# Nanobody design against a Hyphomicrobiales nitrogen fixation protein

Target, nitrogen fixation protein from Hyphomicrobiales: MPTKERAGGEDLSCPSSQPASAGARVIGLVEHENGEPRVAYLNGELPVTPELLAQAAPLEATTVFRFGAACETSSCVHFGNGNCQLAKRILTGLEEVVDSLPPCVLRKSCRWYAQEGAAMCRRCPQIVTTSSGKDETIKAVADG

Starting nanobody, numbered sequentially along the chain: EVQLVESGGGLVQAGGSLRLSCVASGITSPLLFNAWYRQPPGNERDWVATIRDDHTGYADSVKGRFTVSRDNAKNTLYLQMNSLEPEDTATYYCWDLRRQIWGQGTLVTVSS

Predicted structure:
């Protein structure tokens, strides 16, 4: 079990957010090599602006960027029993895709890390956020 | 230390061409998402062109005249600027999104 992070529980962030979410920030780039998506994390957070999102066109922004924003907790379809259930499904259903922790600026406040620890971070790069918001991301690398 | 260094700026007559280069040094992973911006004298920095994977995008004011490209073996970005107009006069900056760094800029002056 990971040690508890010192961030406040209600101040935790979702590492797989939509660009429209309040306070959303770019935390990574989705690269594609040999058809497999992998998130390359930024050295710092970048605010979401219309000009930045326009640079993703014609692709959907979530296929180009990874966003972080406040965890919506009870307002999120994946949140239940005090935990993100998407994170639990990722941990049990997907293989790790990196050998070491990615350099991620969101980690200290990340719901997924606080809940599931480093093993979650080694799976996180394969996740691509869906634009629907209902069925986040599980499909991103399941076929690999 | 990661650095971006632009070169190729200078004085050119309207209708002419220039090729700008931006060399990234100190990086340990490939260039992924890079852009050219420009700052005309007395104005804000404006987006010019972006390259990510094999996809490129351009501001309307330069579309058809400017081409952004990348050579990952040399960690170098290029901006080919054709049919230059006096309105293209600006300091041109290279940007790396992943590393959150800018180059120091190269001045392009287009005379009529």
């Amino acid at each position: 079990m990971p040690t508890k992070e010192r961030a406040g529980g209600e101040d935790l962030s979702c590492p797989s957010s939509q660009p429209a979410s309040a306070g959303a920030r770019v935390i990574g780039l989705v690269e594609h090599e040999n058809g497999e998506p992998r998130v390359a994390y930024l050295n710092g957070e970048l605010p979401v602006t219309p000009e930045l999102l326009a640079q993703a066109a014609p692709l959907e922004a979530t296929t180009v960027f990874r966003f972080g924003a406040a965890c919506e907790t009870s307002s999120c379809v994946h949140f239940g029993n005090g935990n993100c259930q998407l994170a639990k499904r990722i941990l049990t259903g997907l293989e790790e895709v990196v050998d070491s922790l990615p350099p991620c600026v969101l980690r200290k406040s990340c719901r997924w890390y606080a809940q599931e620890g480093a093993a979650m971070c080694r799976r996180c790069p394969q996740i691509v956020t869906t634009s629907s918001g209902k069925d986040e991301t599980i499909k991103a690398v399941a076929d690999g | 230390e990661v650095q971006l260094v632009e070169s190729g700026g200078g004085l050119v007559q309207a209708g002419g061409s220039l090729r700008l280069s931006c060399v990234a040094s100190g990086i340990t992973s490939p260039l992924l998402f890079n852009a050219w911006y420009r700052q005309p004298p007395g104005n804000e920095r404006d987006w010019v062109a972006t390259i990510r994977d094999d996809h490129t995008g351009y501001a309307d004011s330069v579309k058809g005249r400017f081409t952004v490209s990348r050579d990952n073996a040399k960690n170098t970005l290029y901006l080919q600027m054709n049919s230059l107009e006096p309105e293209d006069t600006a300091t041109y900056y290279c940007w790396d999104l992943r590393r959150q760094i800018w180059g120091q800029g190269t001045l392009v002056t287009v005379s009529s």

All structures and outcomes here were computed by structure prediction, and none was measured in a lab.

## CDR1 and CDR3 near target Gln55 and Leu29

The A35Y mutation enlarged a CDR1 alanine of the binder that only grazed target Gln55. Predicted binding was much weaker, and the starting sequence remained the working design. The mutant could not be placed reliably on the target, perhaps because a rigid aromatic ring did not fit in that space.

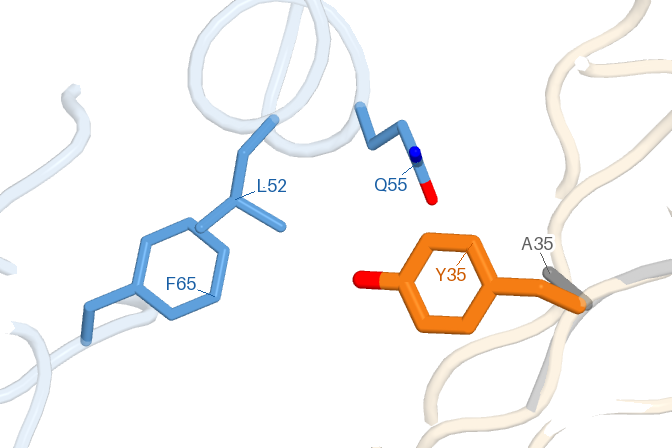
A35Y overlaid on the working design's pose near target Leu52, Gln55 and Phe65, with the old side chain gray, the new one orange and target residues blue. Dashes in these pictures mark polar contacts in a single prediction; the discussion ignores those that don't recur across predictions.

In CDR3, L97M replaced a leucine that lay against target Leu29, Leu42 and Leu46. Predicted binding was about the same, and the mutation was not kept. Met97 traded Leu42 for target Leu52 and Phe65, while binder Trp95 lost touch with Leu46. A flexible hydrophobic chain seemed to fill this nonpolar patch differently but about equally well.

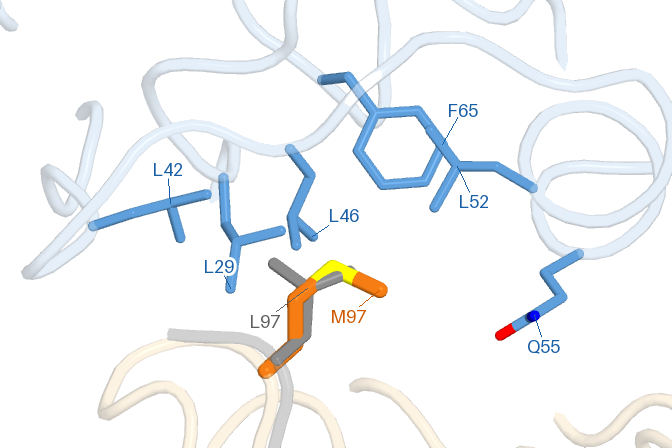
L97M among target Leu29, Leu42, Leu46, Leu52 and Phe65.

L97V put a shorter, β-branched residue at the same three target leucines. This mutant was predicted to bind far more weakly. Val97 reached only Leu29, and hydrogen bonds from binder Tyr37 to target Glu51 and from the binder Arg98 backbone to target Asn43 disappeared. A new salt bridge between Arg98 and target Glu31 did not compensate. The patch probably needed reach as well as hydrophobicity.

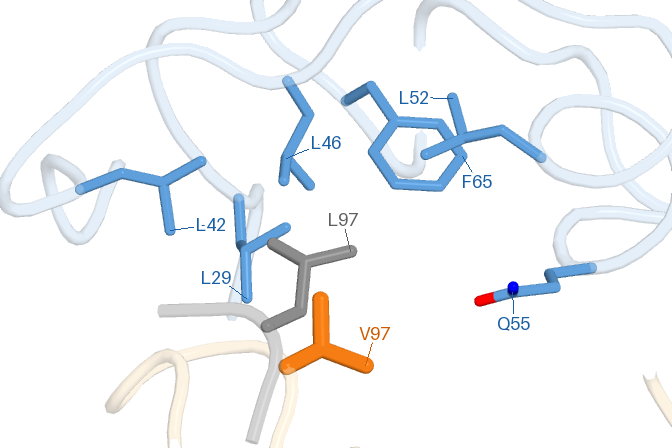
L97V with target Leu29, Leu42 and Leu46.

F33M and R98W were made together. Binder Phe33 had nestled among target Leu29, Gln55, Val64 and Phe65, while Arg98 had touched Ala40 and Leu42 and hydrogen-bonded to the backbone of Tyr41 and Asn43. Predicted binding was much weaker. No dependable complex emerged, and the lost ring at 33, the bulky one at 98, or both could have been responsible.

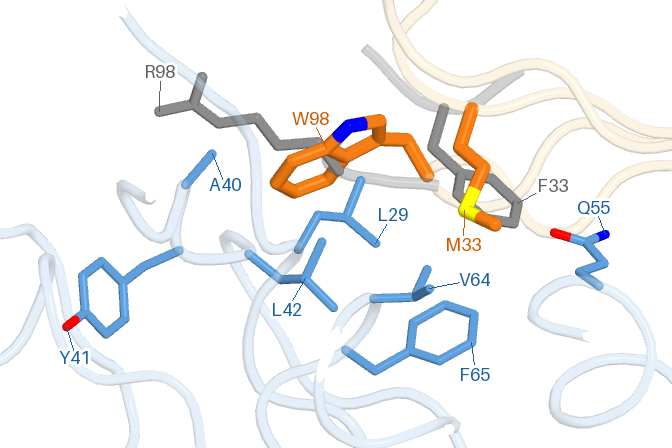
F33M and R98W with target Leu29, Ala40, Tyr41, Leu42, Val64 and Phe65.

## The CDR2 and CDR3 contacts

Binder Thr50, in CDR2, rested against the target's helical Gln55 and hydrogen-bonded to it. With T50Q, the nanobody was predicted to bind far more weakly. Its position on the target became uncertain. Glutamine can also form hydrogen bonds, so its extra length was the likelier problem at such close quarters.

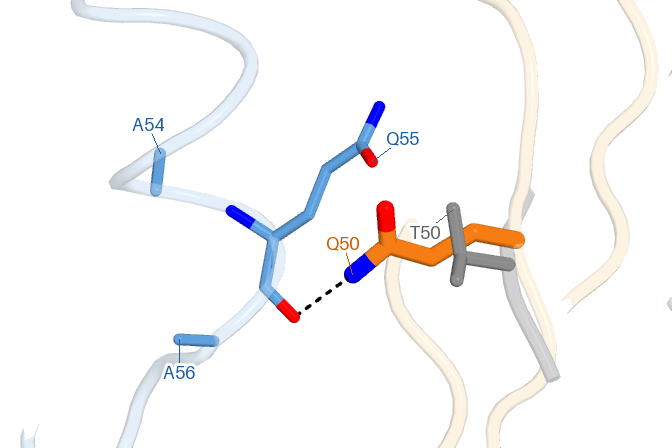
T50Q beside target Ala54, Gln55 and Ala56.

The next mutant combined H55I, at a CDR2 histidine touching target Pro58, with Q100V, at a CDR3 glutamine touching target Leu46. Predicted binding hardly changed, and neither mutation was adopted. Ile55 only brushed Ala57 and Pro58, Val100 met Leu42 and Gly44, and binder Arg98 gained a salt bridge to target Glu31. Both positions may have been tolerant, although opposing effects could have cancelled.

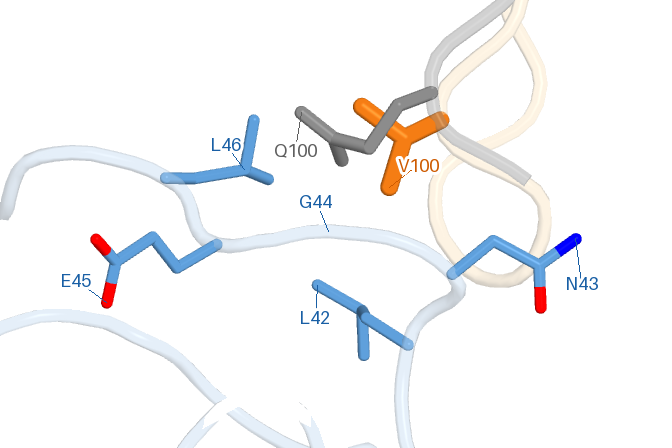
Q100V beside target Leu42, Gly44 and Leu46.

L97D brought a carboxylate to the spot where binder Leu97 met target Leu29, Leu42 and Leu46. The result was much weaker predicted binding, with no trustworthy placement. Burying a charge among leucines means stripping away its water with no polar partner in return, which probably explained the loss.

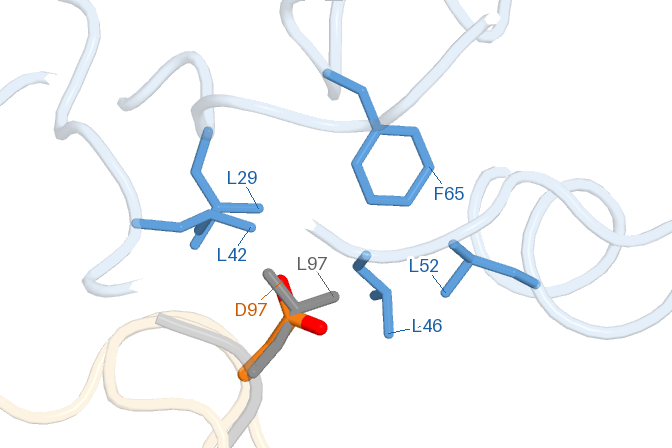
L97D overlaid on the working design's pose, facing target Leu29, Leu42 and Leu46.

D53E added a methylene to a CDR2 aspartate that had scarcely reached target His32. The mutant was predicted to bind more tightly and became the working design. Glu53 hydrogen-bonded to both the backbone and the side chain of His32 and lay against target Glu31. With the charge unchanged, the gain most likely came from bringing the carboxylate within reach of this strand.

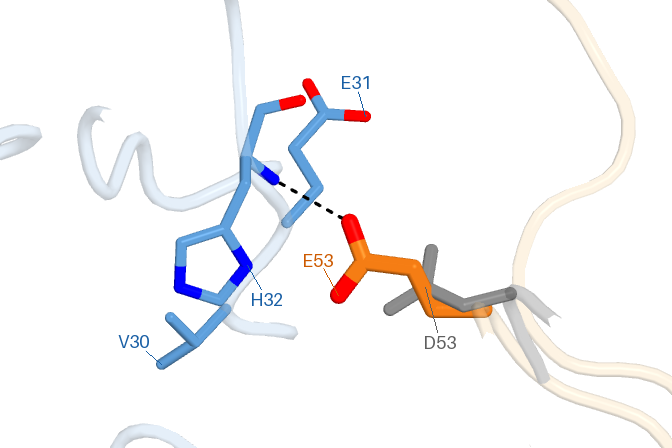
D53E next to target Val30, Glu31 and His32.

On that background, L97R placed a long, positive side chain where binder Leu97 had met the target's leucine patch. Predicted binding was far weaker, and no binding mode could be assigned with confidence. Together with the aspartate result, this suggested that the patch disfavored either charge, even on a chain with ample reach.

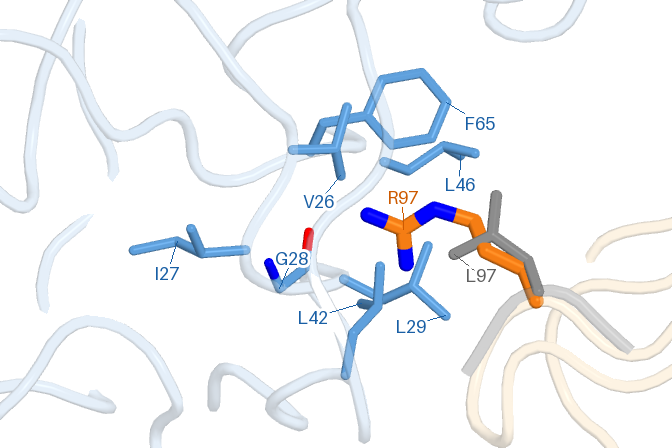
L97R overlaid on the working design's pose near target Leu29, Leu42, Leu46 and Phe65.

R98A truncated a binder arginine that now touched target Ala40, hydrogen-bonded to the backbone of Tyr41 and paired backbone to backbone with Asn43. The nanobody was predicted to bind much more weakly. Of these contacts, Ala98 kept only the Asn43 pairing. Elsewhere, binder Leu32 and Leu97 gained contacts, while Trp47, Arg52 and His55 lost some. Backbone pairing alone was apparently insufficient, and a long side chain may have helped seat the loop.

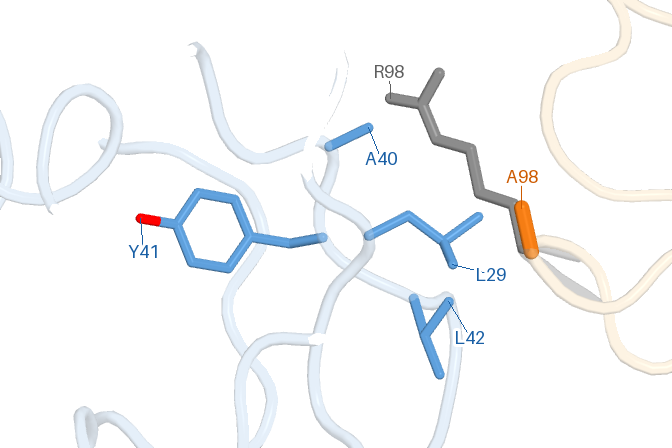
R98A with target Ala40, Tyr41 and Leu42.

## Around target Gln55, Leu46 and Glu31

A35Q returned to the binder alanine at the fringe of target Gln55. Predicted binding was essentially unchanged, so Ala35 stayed. Gln35 made equally faint contact, while binder Tyr37 lost its hydrogen bonds to target Glu51 and Gln55, and Trp47 lost contact with Glu51. The contacts did not explain why this cost so little. The site seemed to accommodate a flexible chain more easily than tyrosine's ring.

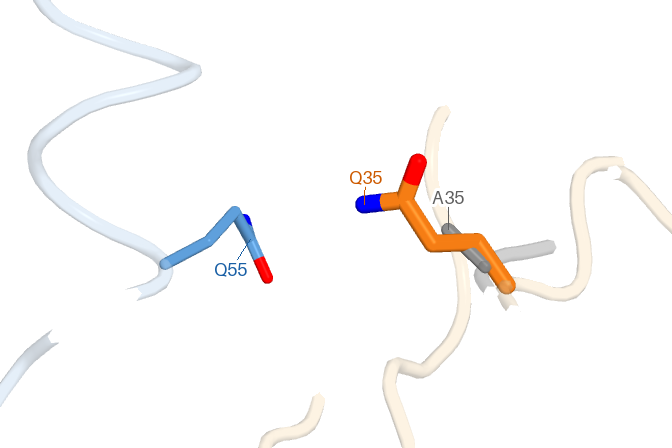
A35Q near target Gln55.

T50S removed the methyl group from the binder threonine that touched and hydrogen-bonded to target Gln55. The mutant was predicted to bind about as tightly as the working design, which kept Thr50. Ser50 preserved the hydrogen bond but not the packing. Binder Leu97 gained target Phe65, and binder Glu53 sat close to the like-charged target Glu31. A small residue with a hydroxyl appeared to be enough at position 50.

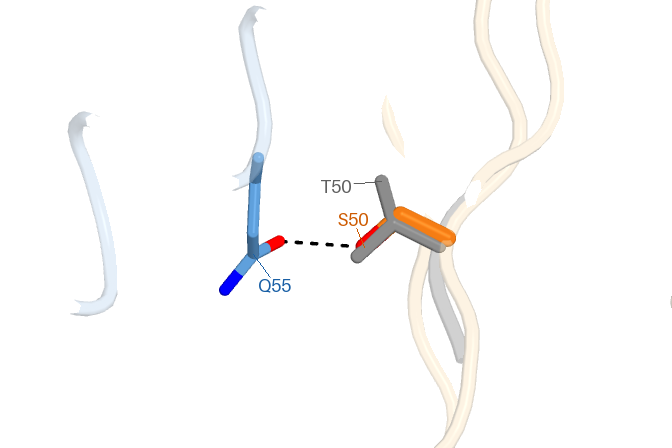
T50S beside target Gln55.

At the base of CDR3, W95V replaced the tryptophan that leaned on target Leu46. Predicted binding became far weaker, and the complex had no reliable arrangement. Valine probably left a gap beside Leu46, although the large ring may also have supported the binder's own loop.

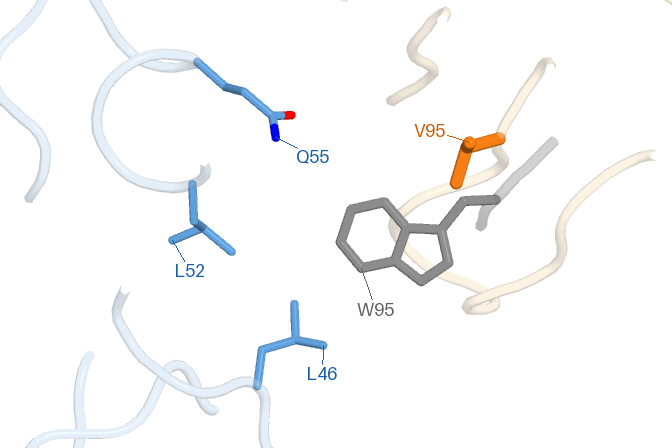
W95V with target Leu46, Leu52 and Gln55.

L32P changed a CDR1 leucine in contact with target Glu31, and it came with T50S at the threonine bonded to target Gln55. This pair was predicted to bind much more weakly, with no clear docking position. Because T50S alone had made little difference, proline was the likely cause. It removes a backbone NH and restricts the chain, and may have distorted the loop carrying binder Phe33.

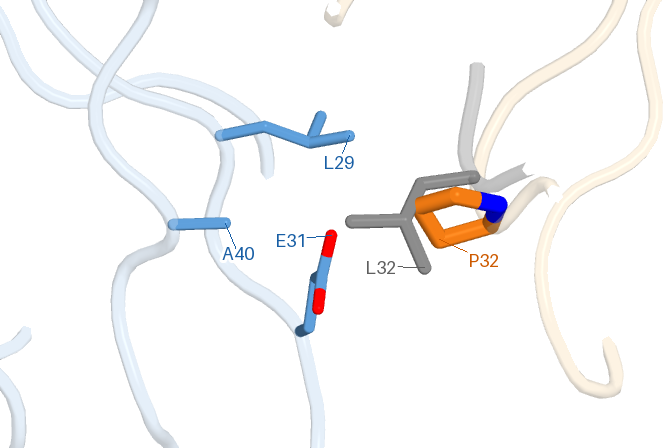
L32P near target Leu29, Glu31 and Ala40.

Another double mutant paired T50Y, at the same Gln55 contact, with R98K, at the binder arginine lying along target Ala40, Tyr41 and Asn43. Predicted binding was again much weaker, and the placement was unreliable. Crowding by Tyr50 would agree with the glutamine and serine results, but this mutant could not separate the two mutations.

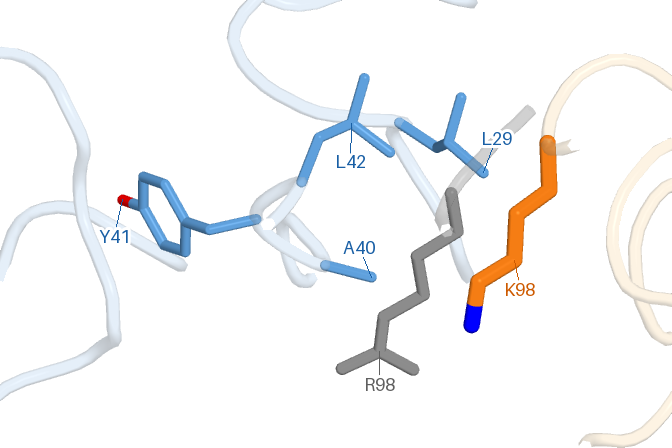
R98K with target Leu29, Ala40, Tyr41 and Leu42.

## CDR2 and the surface around target Ala56

Binder Arg52 hydrogen-bonded to the backbone of target Gln55, Ala56 and Ala57 and touched Ala56 and Val64, while binder His55 lay against Pro58 and Leu59. R52L and H55M made both positions nonpolar. The mutant was predicted to bind far more weakly and gave no convincing complex. Leucine's side chain cannot hydrogen-bond to the target backbone, a plausible cause, although Met55 may have contributed.

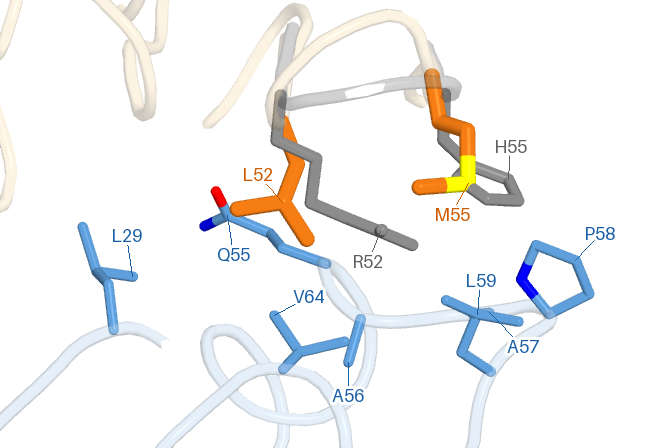
R52L and H55M overlaid on the working design's pose near target Gln55, Ala56, Ala57, Pro58, Leu59 and Val64.

R52E reversed the charge of that same backbone-binding arginine. Much weaker predicted binding followed, and the nanobody's location was left in doubt. Exposed carbonyls at the end of a helix favor hydrogen-bond donors, so a carboxylate probably lost the bonds and added repulsion.

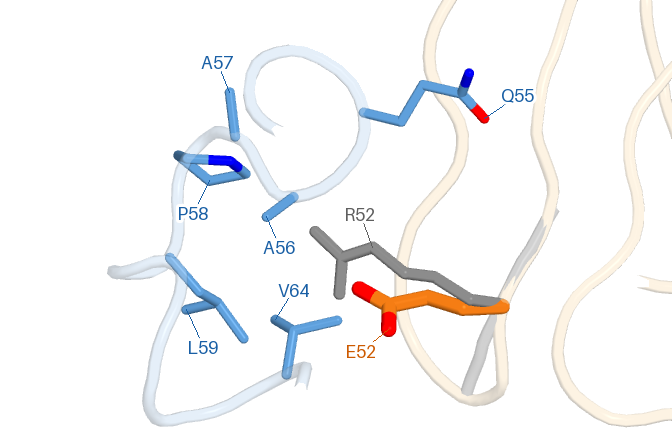
R52E overlaid on the working design's pose near target Gln55, Ala56, Ala57 and Val64.

R52Y was combined with R98K, changing both the arginine at the target's Gln55–Ala57 backbone and the one beside Ala40, Tyr41 and Asn43. Predicted binding was stronger, and this mutant became the working design. Tyr52 hydrogen-bonded to the backbone of target Val30 and Thr63 and lay against Val30, Leu59 and Val64. Lys98 kept Ala40 and the Asn43 pairing but lost the Tyr41 bond.

Nearby, binder His55 left target Pro58, touched Ala56 and took over a hydrogen bond to the Gln55 backbone. Binder Leu32 regained target Leu29, and binder Glu53 no longer rested on target Glu31. Tyrosine's mix of a nonpolar ring and a hydroxyl may have suited this site, but neither mutation was tested alone, so the gain belonged to the pair.

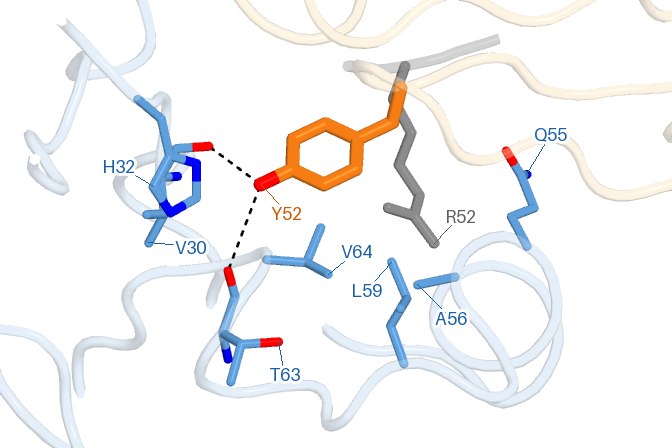
R52Y among target Val30, Leu59, Thr63 and Val64.

## The full interface

The best design overall carried R52Y, D53E and R98K. It was predicted to bind much more tightly than the starting nanobody, and its interface was modelled with confidence.

Final nanobody: EVQLVESGGGLVQAGGSLRLSCVASGITSPLLFNAWYRQPPGNERDWVATIYEDHTGYADSVKGRFTVSRDNAKNTLYLQMNSLEPEDTATYYCWDLKRQIWGQGTLVTVSS

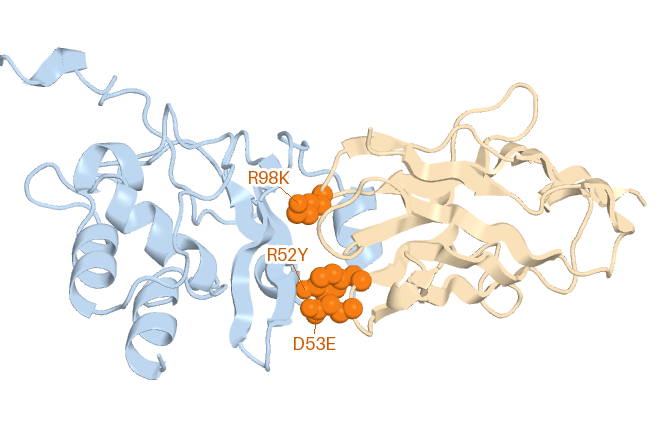
The final complex, with the target pale blue, the binder pale orange and the side chains changed by R52Y, D53E and R98K as orange spheres.

## What the target wants from a binder

The predictions favored nonpolar cover for target Leu29, Leu42, Leu46 and Phe65. Binder position 97 needed a hydrophobic chain with reach, leucine or methionine, and position 95 did better with tryptophan than with valine. Leu32 and Phe33 completed this cover, though neither was changed alone.

At target Gln55, the predictions favored a small hydroxyl residue, threonine or serine, at binder position 50. Framework Tyr37 and Trp47 also met Gln55 and Glu51 but were never mutated.

Along the target's exposed backbone, the preferred side chains were long enough to reach it: glutamate at binder position 53 for target His32, and a large hydrogen-bond donor at 52. Position 98 favored a long basic residue beside target Ala40, and the best combination was Tyr52 with Lys98.

The predictions argued against valine or either charge at 97, an aromatic ring at 35, larger residues at 50, glutamate at 52, alanine at 98 and probably proline at 32.